User: The target is a DUF3892 domain-containing protein from Pseudomonas.

Target sequence: MYIQRIRVSKQTGNIVYVAAYEPGSDTFYWVHRGFIAQLINQGVPFNTRYKKGENWVTGARVEVYEGDFLRTVANGTERDNLESLPTEKV

Starting minibinder: MTLKEFFNKLMKAFKNFIDDEMEDVMEEMKRDEDNDDDDDDDDKRRRLLRKLRRLRRLKDRVYNLMERLFSSGISEDEILRIFLKELHDLV

All structures and binding effects here are computed predictions, not measurements.

The first candidate is Phe14Val, in the binder's first helix, where Phe14 grazes target Phe35. Does it lose or gain affinity?

Model: It loses a great deal of predicted affinity, and no reliable bound arrangement emerges. So slight a contact hardly explains this; the ring may also support the binder's own fold.

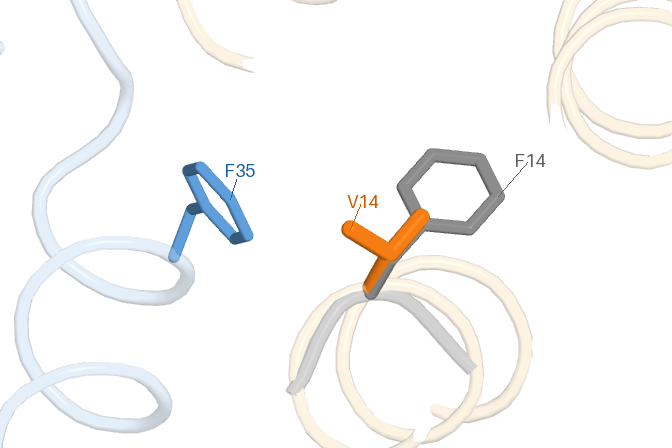
Phe14Val beside target Phe35, with the old side chain gray, the new one orange and target residues blue. Here and below, any dashes link polar atoms that lie close in one sampled model; some don't hold up in repeat predictions, and the text doesn't count them.

User: In the binder's third helix, Leu80 rests on target Met1 and Lys85 on target Tyr29. Is binding preserved, improved or reduced following Leu80Gly/Lys85Arg?

Model: Sharply reduced, by prediction, with no convincing complex. Glycine removes a hydrophobic side chain and tends to loosen helices, making it the likelier cause, though the pair does not isolate it.

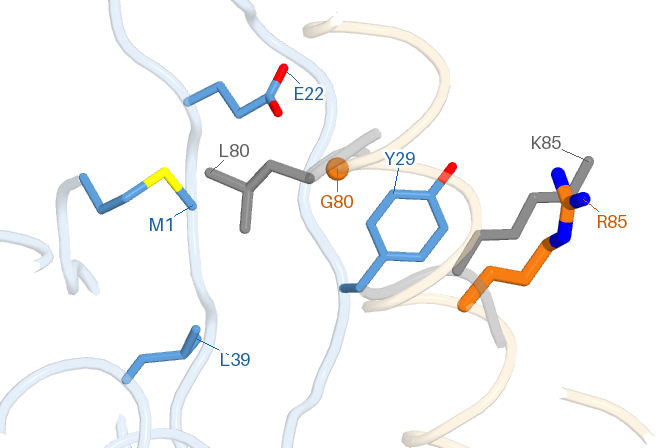
Leu80Gly/Lys85Arg with target Met1, Glu22, Tyr29 and Leu39.

User: Binder Asp77 just brushes target Glu22. Would Asp77Arg make a stronger or weaker binder?

Model: Neither; predicted binding is comparable, so the starting design stays. Arginine only skims target Glu22 and Pro23, perhaps too lightly for its charge to matter. Binder Leu90 loses its backbone hydrogen bond to target Tyr17.

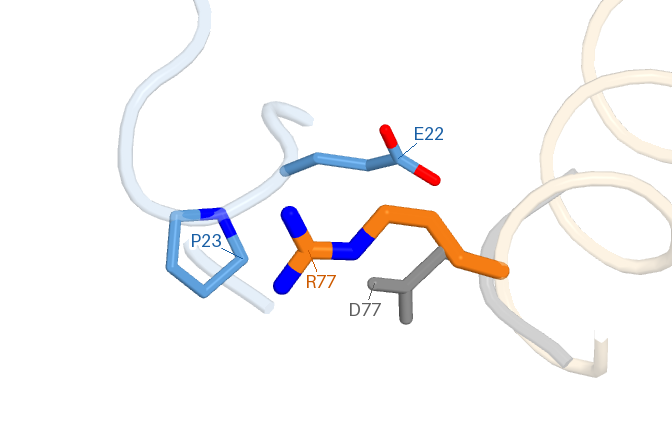
Asp77Arg near target Glu22 and Pro23.

User: In the first helix, Lys9 lies against target Gln42, and Asp20 scarcely reaches target Gln38. Should Lys9Arg/Asp20Pro bind worse than the running best?

Model: No, it is predicted to bind better and becomes the running best. Arg9 keeps the packing and hydrogen-bonds to the backbone of target Gln42, Pro20 makes no lasting contact, and binder Leu80 now reaches target Leu39. These added contacts may help, but neither mutation can be credited alone.

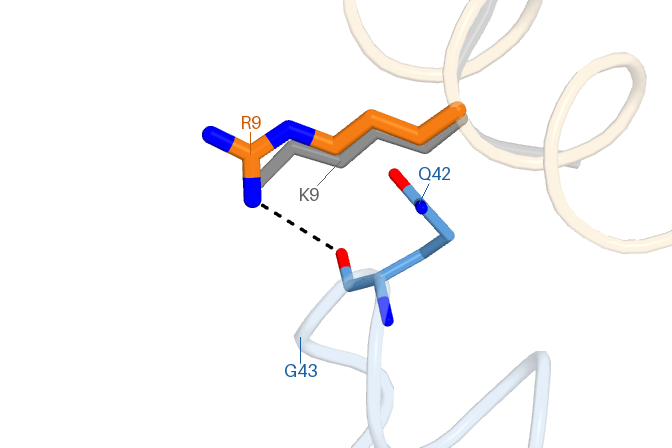
Lys9Arg with target Gln42 and Gly43.

User: Binder Phe83 sits against target Phe35. Asp89, in the binder's tail, forms a salt bridge with target Arg7 and a backbone hydrogen bond with target Trp30. Would dropping Phe83Tyr/Asp89Leu mean missing a better binder?

Model: No, drop it; predicted binding declines steeply. Tyr83 still meets target Phe35, and Leu89 keeps the backbone bond and leans on target Trp30. However, the salt bridge goes, as does binder Leu80's contact with target Leu39. The lost charge pair and a hydroxyl in a hydrophobic patch could both cost.

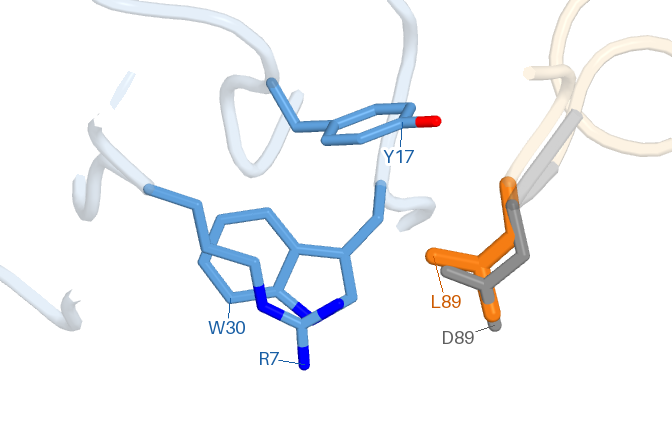
Asp89Leu with target Arg7, Tyr17 and Trp30.

User: Binder Lys12 touches target Gln42, and binder Leu87 touches target Phe35. Is Lys12Gly/Leu87Ile enhancing, neutral or detrimental for affinity?

Model: Strongly detrimental in the prediction, which cannot place the binder reliably. Glycine may weaken the first helix, and isoleucine, branched close to the backbone, may fit poorly in the third.

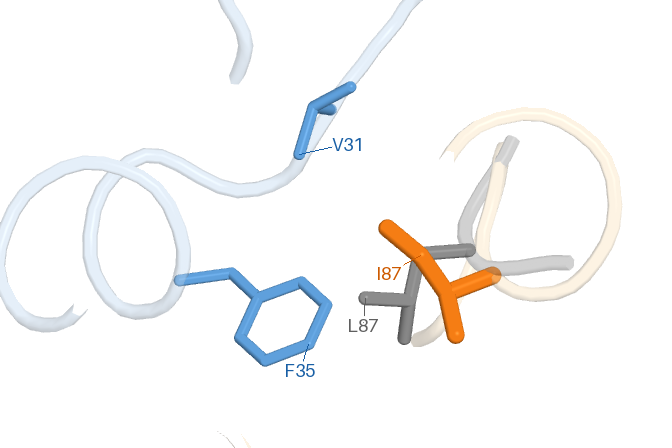
Leu87Ile with target Val31 and Phe35.

User: Binder Asp77 grazes target Glu22, while Lys85 rests on target Tyr29. Does Asp77Arg/Lys85Arg lose or gain affinity?

Model: It gains predicted affinity, and both mutations carry forward. Arg77 lightly touches target Glu22, Pro23 and Ser25, and Arg85 stays on target Tyr29. Positive charge near the glutamate may help, but Asp77Arg alone is neutral in the starting design, so the contacts leave the gain largely unexplained.

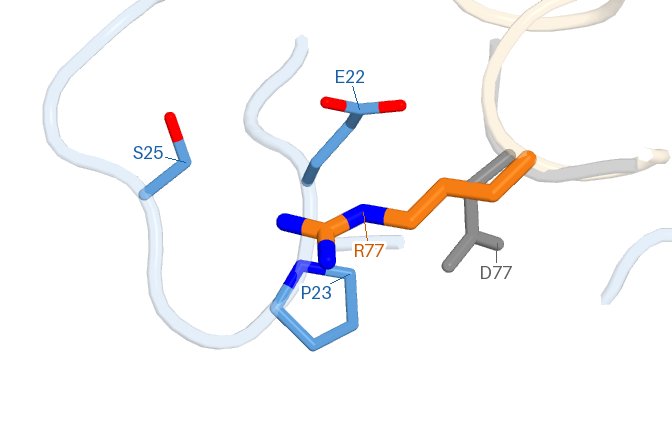
Asp77Arg with target Glu22, Pro23 and Ser25.

User: Binder Phe14 now presses against target Phe35. Is binding preserved, improved or reduced following Phe14Val in this design?

Model: Greatly reduced, as predicted, again without a dependable complex. Valine is probably too small to fill the ring's space, whether against the target or within the binder.

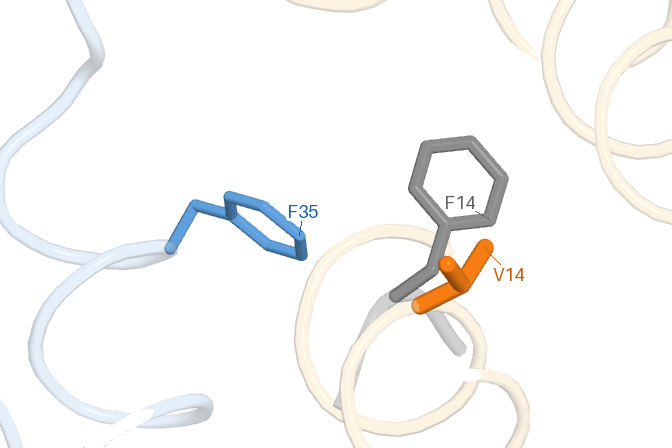
Phe14Val next to target Phe35.

User: Binder Arg9 touches and hydrogen-bonds to target Gln42. His88, in the tail, lies against target Tyr29 and Trp30 and bonds to the latter's backbone. Would Arg9Lys/His88Ser be stronger or weaker?

Model: Much weaker, by prediction. Lys9 keeps the hydrogen bond but loses the packing, and Ser88 retains only target Tyr29. Thinning two separate patches may compound the cost.

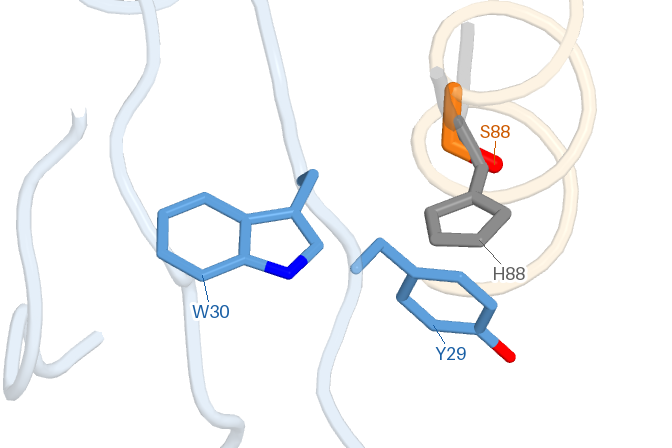
His88Ser with target Tyr29 and Trp30.

User: Should His88Ser alone, replacing that same partner of target Tyr29 and Trp30, bind worse than the running best?

Model: Yes, it is predicted to be worse, though less so than the pair. Serine stays on target Tyr29 but loses both interactions with Trp30, probably because it is too short.

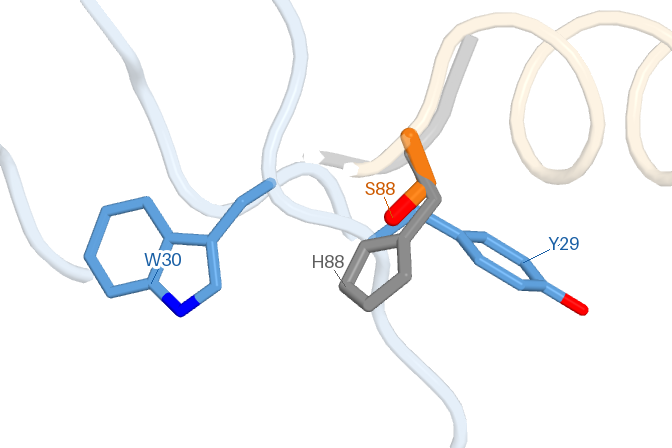
His88Ser beside target Tyr29 and Trp30.

User: I'm tempted to drop Phe83Met, which replaces a third-helix ring lying on target Phe35. Would I miss a better binder?

Model: Yes, keep it; predicted binding improves, making it the running best. Met83 holds the contact with target Phe35, and binder Leu84 now reaches that ring too. Flexible methionine may let the helix settle more closely around it.

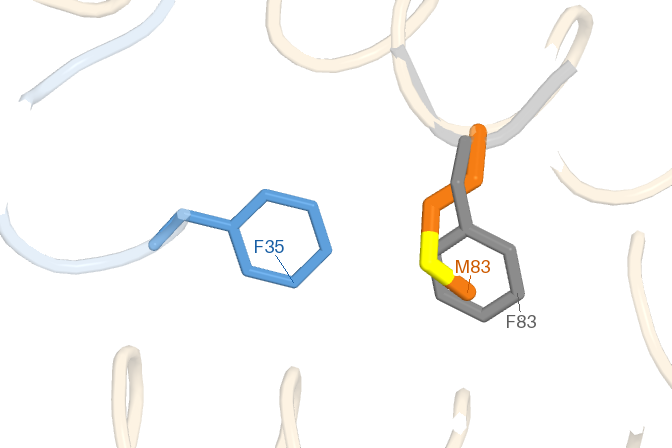
Phe83Met against target Phe35.

User: Binder Arg9 touches and bonds to target Gln42, and Phe14 meets target Phe35. Classify Arg9Lys/Phe14Val: enhancing, neutral or detrimental?

Model: Heavily detrimental to computed affinity. Both new residues touch the same partners, but Lys9 lacks the hydrogen bond. Given its earlier losses alone, Phe14Val is the main suspect.

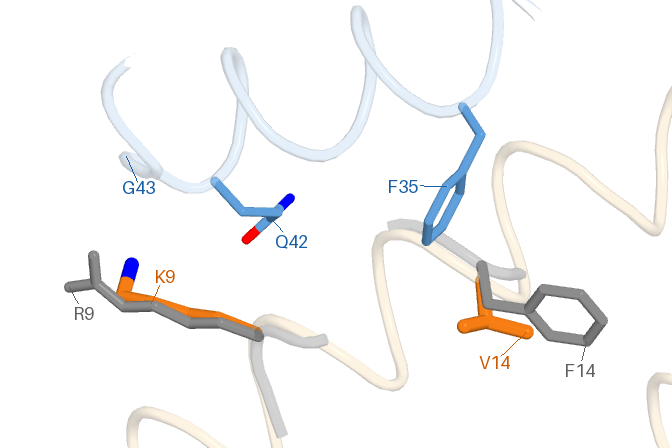
Arg9Lys/Phe14Val with target Phe35, Gln42 and Gly43.

User: Binder Leu87 contacts target Phe35, and His88 engages target Tyr29 and Trp30. Does Leu87Val/His88Tyr lose or gain affinity?

Model: It loses predicted affinity by a wide margin. The packing partners remain, but Tyr88 makes no hydrogen bond to the backbone of target Trp30. That loss, or valine's shorter reach and poorer fit in helices, could be responsible.

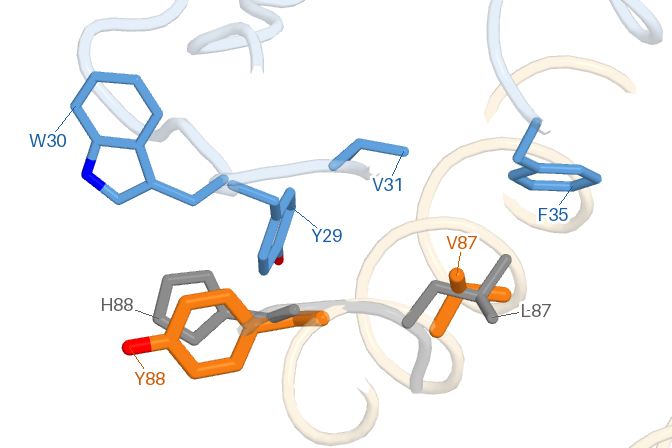
Leu87Val/His88Tyr with target Tyr29, Trp30, Val31 and Phe35.

User: Binder Arg81 forms a salt bridge with target Glu22, and Leu84 nestles among target Tyr29, Val31 and Phe35. Is binding preserved, improved or reduced following Arg81Glu/Leu84Trp?

Model: Predicted binding is severely reduced. Trp84 adds target Met1 and Leu39, but Glu81 loses the bridge and only brushes target Tyr29. Binder Leu80 and Arg85 also leave target Leu39 and Tyr29, respectively. Charge repulsion and crowding by tryptophan are both plausible.

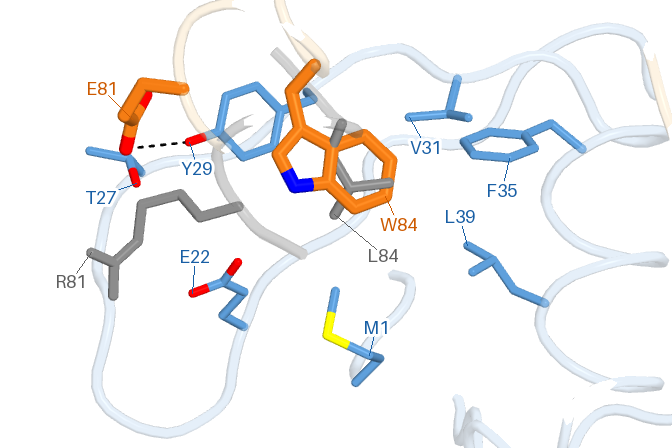
Arg81Glu/Leu84Trp with target Met1, Glu22, Tyr29, Val31, Phe35 and Leu39.

User: Binder Arg9 engages target Gln42, while Glu23, also in the first helix, has no stable target contact. Would Arg9Lys/Glu23Arg be stronger or weaker?

Model: Neither; predicted binding is comparable, and the running best stands. Lys9 keeps both packing and hydrogen bond, and Arg23 finds no steady partner. Lysine can apparently serve here when both interactions survive.

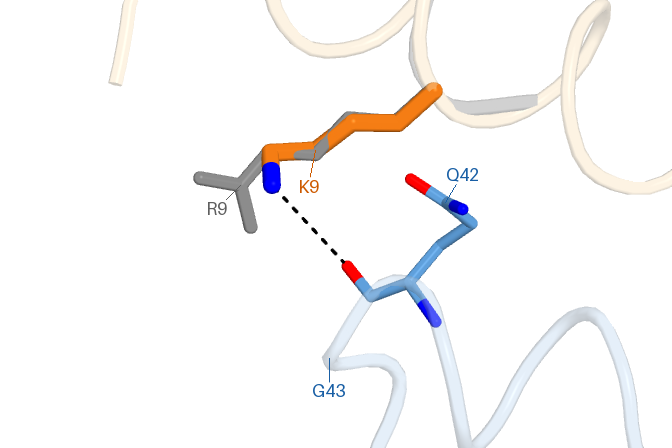
Arg9Lys with target Gln42 and Gly43.

User: Binder His88 and Asp89 together hold target Tyr29, Trp30 and Arg7. Should His88Val/Asp89Val bind worse than the running best?

Model: Yes, far worse in the prediction. Val88 touches only target Tyr29, and Val89 has no lasting contact. Losing the salt bridge and both hydrogen bonds to target Trp30 probably unfastens the tail.

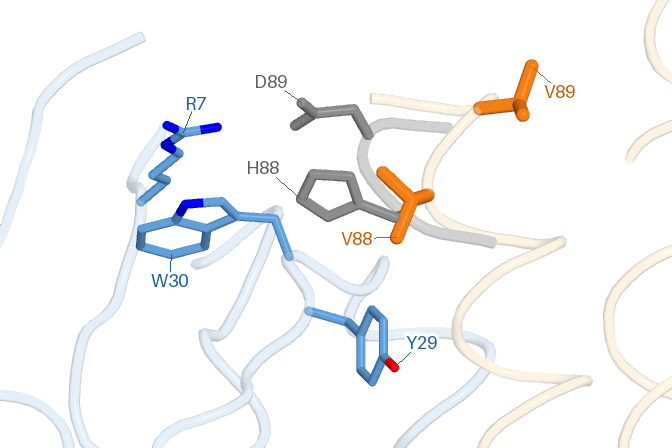
His88Val/Asp89Val with target Arg7, Tyr29 and Trp30.

User: Binder Arg85 lies on target Tyr29. Would skipping Arg85Met mean missing a better binder?

Model: No, it is expected to bind about the same, so Arg85 stays. Methionine covers the same ring, suggesting that a long side chain matters more here than charge.

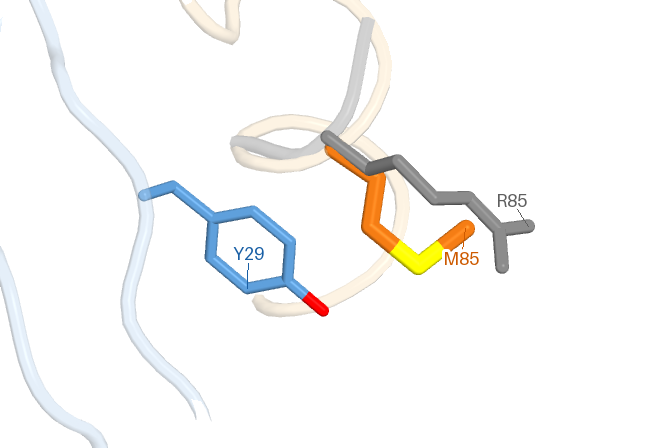
Arg85Met against target Tyr29.

User: In the first helix, Phe17 covers target His32, Gly34 and Phe35, and Glu21 grazes target His32. Is Phe17Leu/Glu21Arg enhancing, neutral or detrimental?

Model: Strongly detrimental to predicted affinity. Arg21 touches and hydrogen-bonds to target His32, but Leu17 loses target Gly34. Along the helix, Arg9 gains a backbone hydrogen bond to target Gln42, Ala13 trades target Leu39 for Phe35, and Lys12 and Phe14 lose their target packing. The helix may have shifted into a poorer fit.

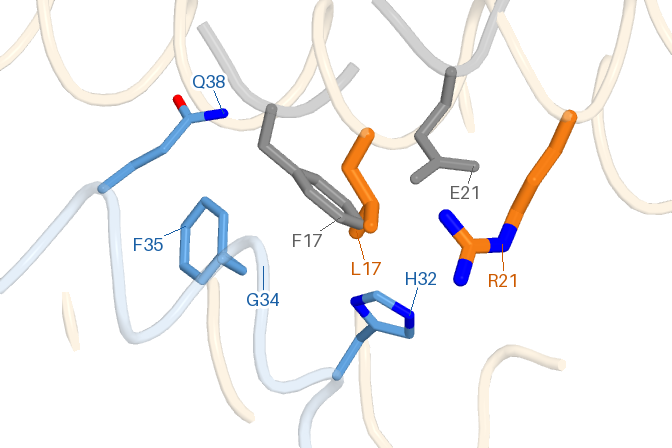
Phe17Leu/Glu21Arg with target His32, Gly34, Phe35 and Gln38.

User: Binder His88 still contacts target Tyr29 and Trp30. With Met83 now in the binder, does His88Ser lose or gain affinity?

Model: Neither gain nor loss is predicted, so His88 stays. Serine again keeps only target Tyr29, but binder Val91 now settles against target Tyr17 and Trp30, which may compensate.

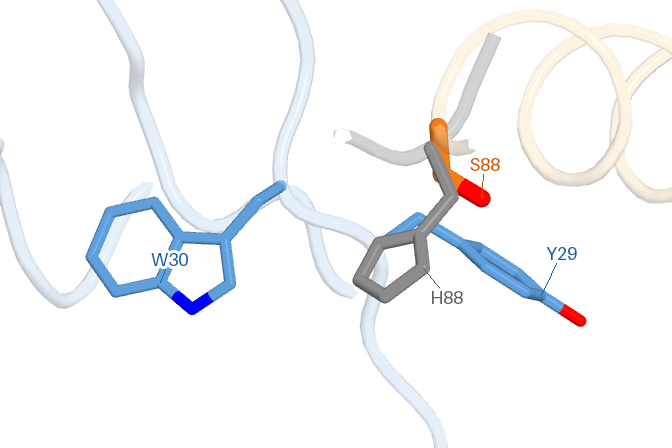
His88Ser near target Tyr29 and Trp30.

User: Which design is best overall?

Model: The one carrying Lys9Arg/Asp20Pro/Asp77Arg/Phe83Met/Lys85Arg. It is predicted to bind far better than the start, with a confidently modelled interface.

Its sequence: MTLKEFFNRLMKAFKNFIDPEMEDVMEEMKRDEDNDDDDDDDDKRRRLLRKLRRLRRLKDRVYNLMERLFSSGISEREILRIMLRELHDLV

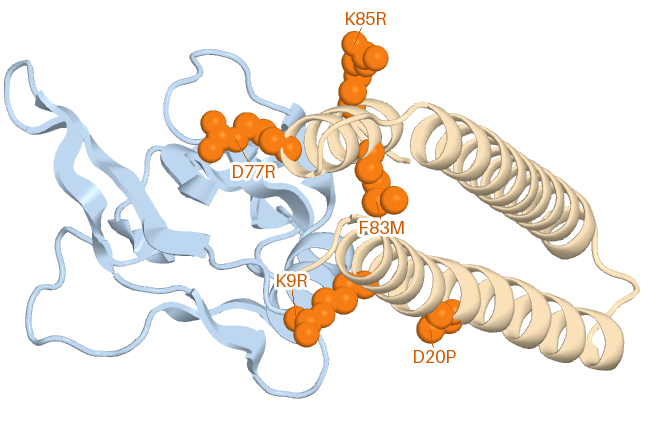
The final complex, with the target pale blue, the binder pale orange and side chains that differ from the start as orange spheres.

User: What does this target want from a binder?

Model: The predictions favor a close hydrophobic fit around target Phe35, with aromatic Phe14 and Phe17 from the binder's first helix and Met83, Leu84 and Leu87 from its third. Flexible methionine does better than phenylalanine at 83. Binder Ala13 and Leu80 extend this patch over target Leu39.

Around it, they favor polar partners: binder Arg9 for target Gln42, binder Arg77 and Arg81 for target Glu22, with which both form salt bridges in the final model, and binder Asp89 for target Arg7. Binder His88 and Asp89 also hydrogen-bond to the backbone of target Trp30. Binder position 85 accepts a long side chain, charged or not, while lysine at 9 and serine at 88 are tolerated only in some settings.

The clearest thing to avoid is valine at binder position 14. On the evidence of paired mutations only, the predictions also disfavor glycine in the contacting helices, a smaller residue at 17, tryptophan at 84, valine or isoleucine at 87, and removing the salt bridges at 81 and 89.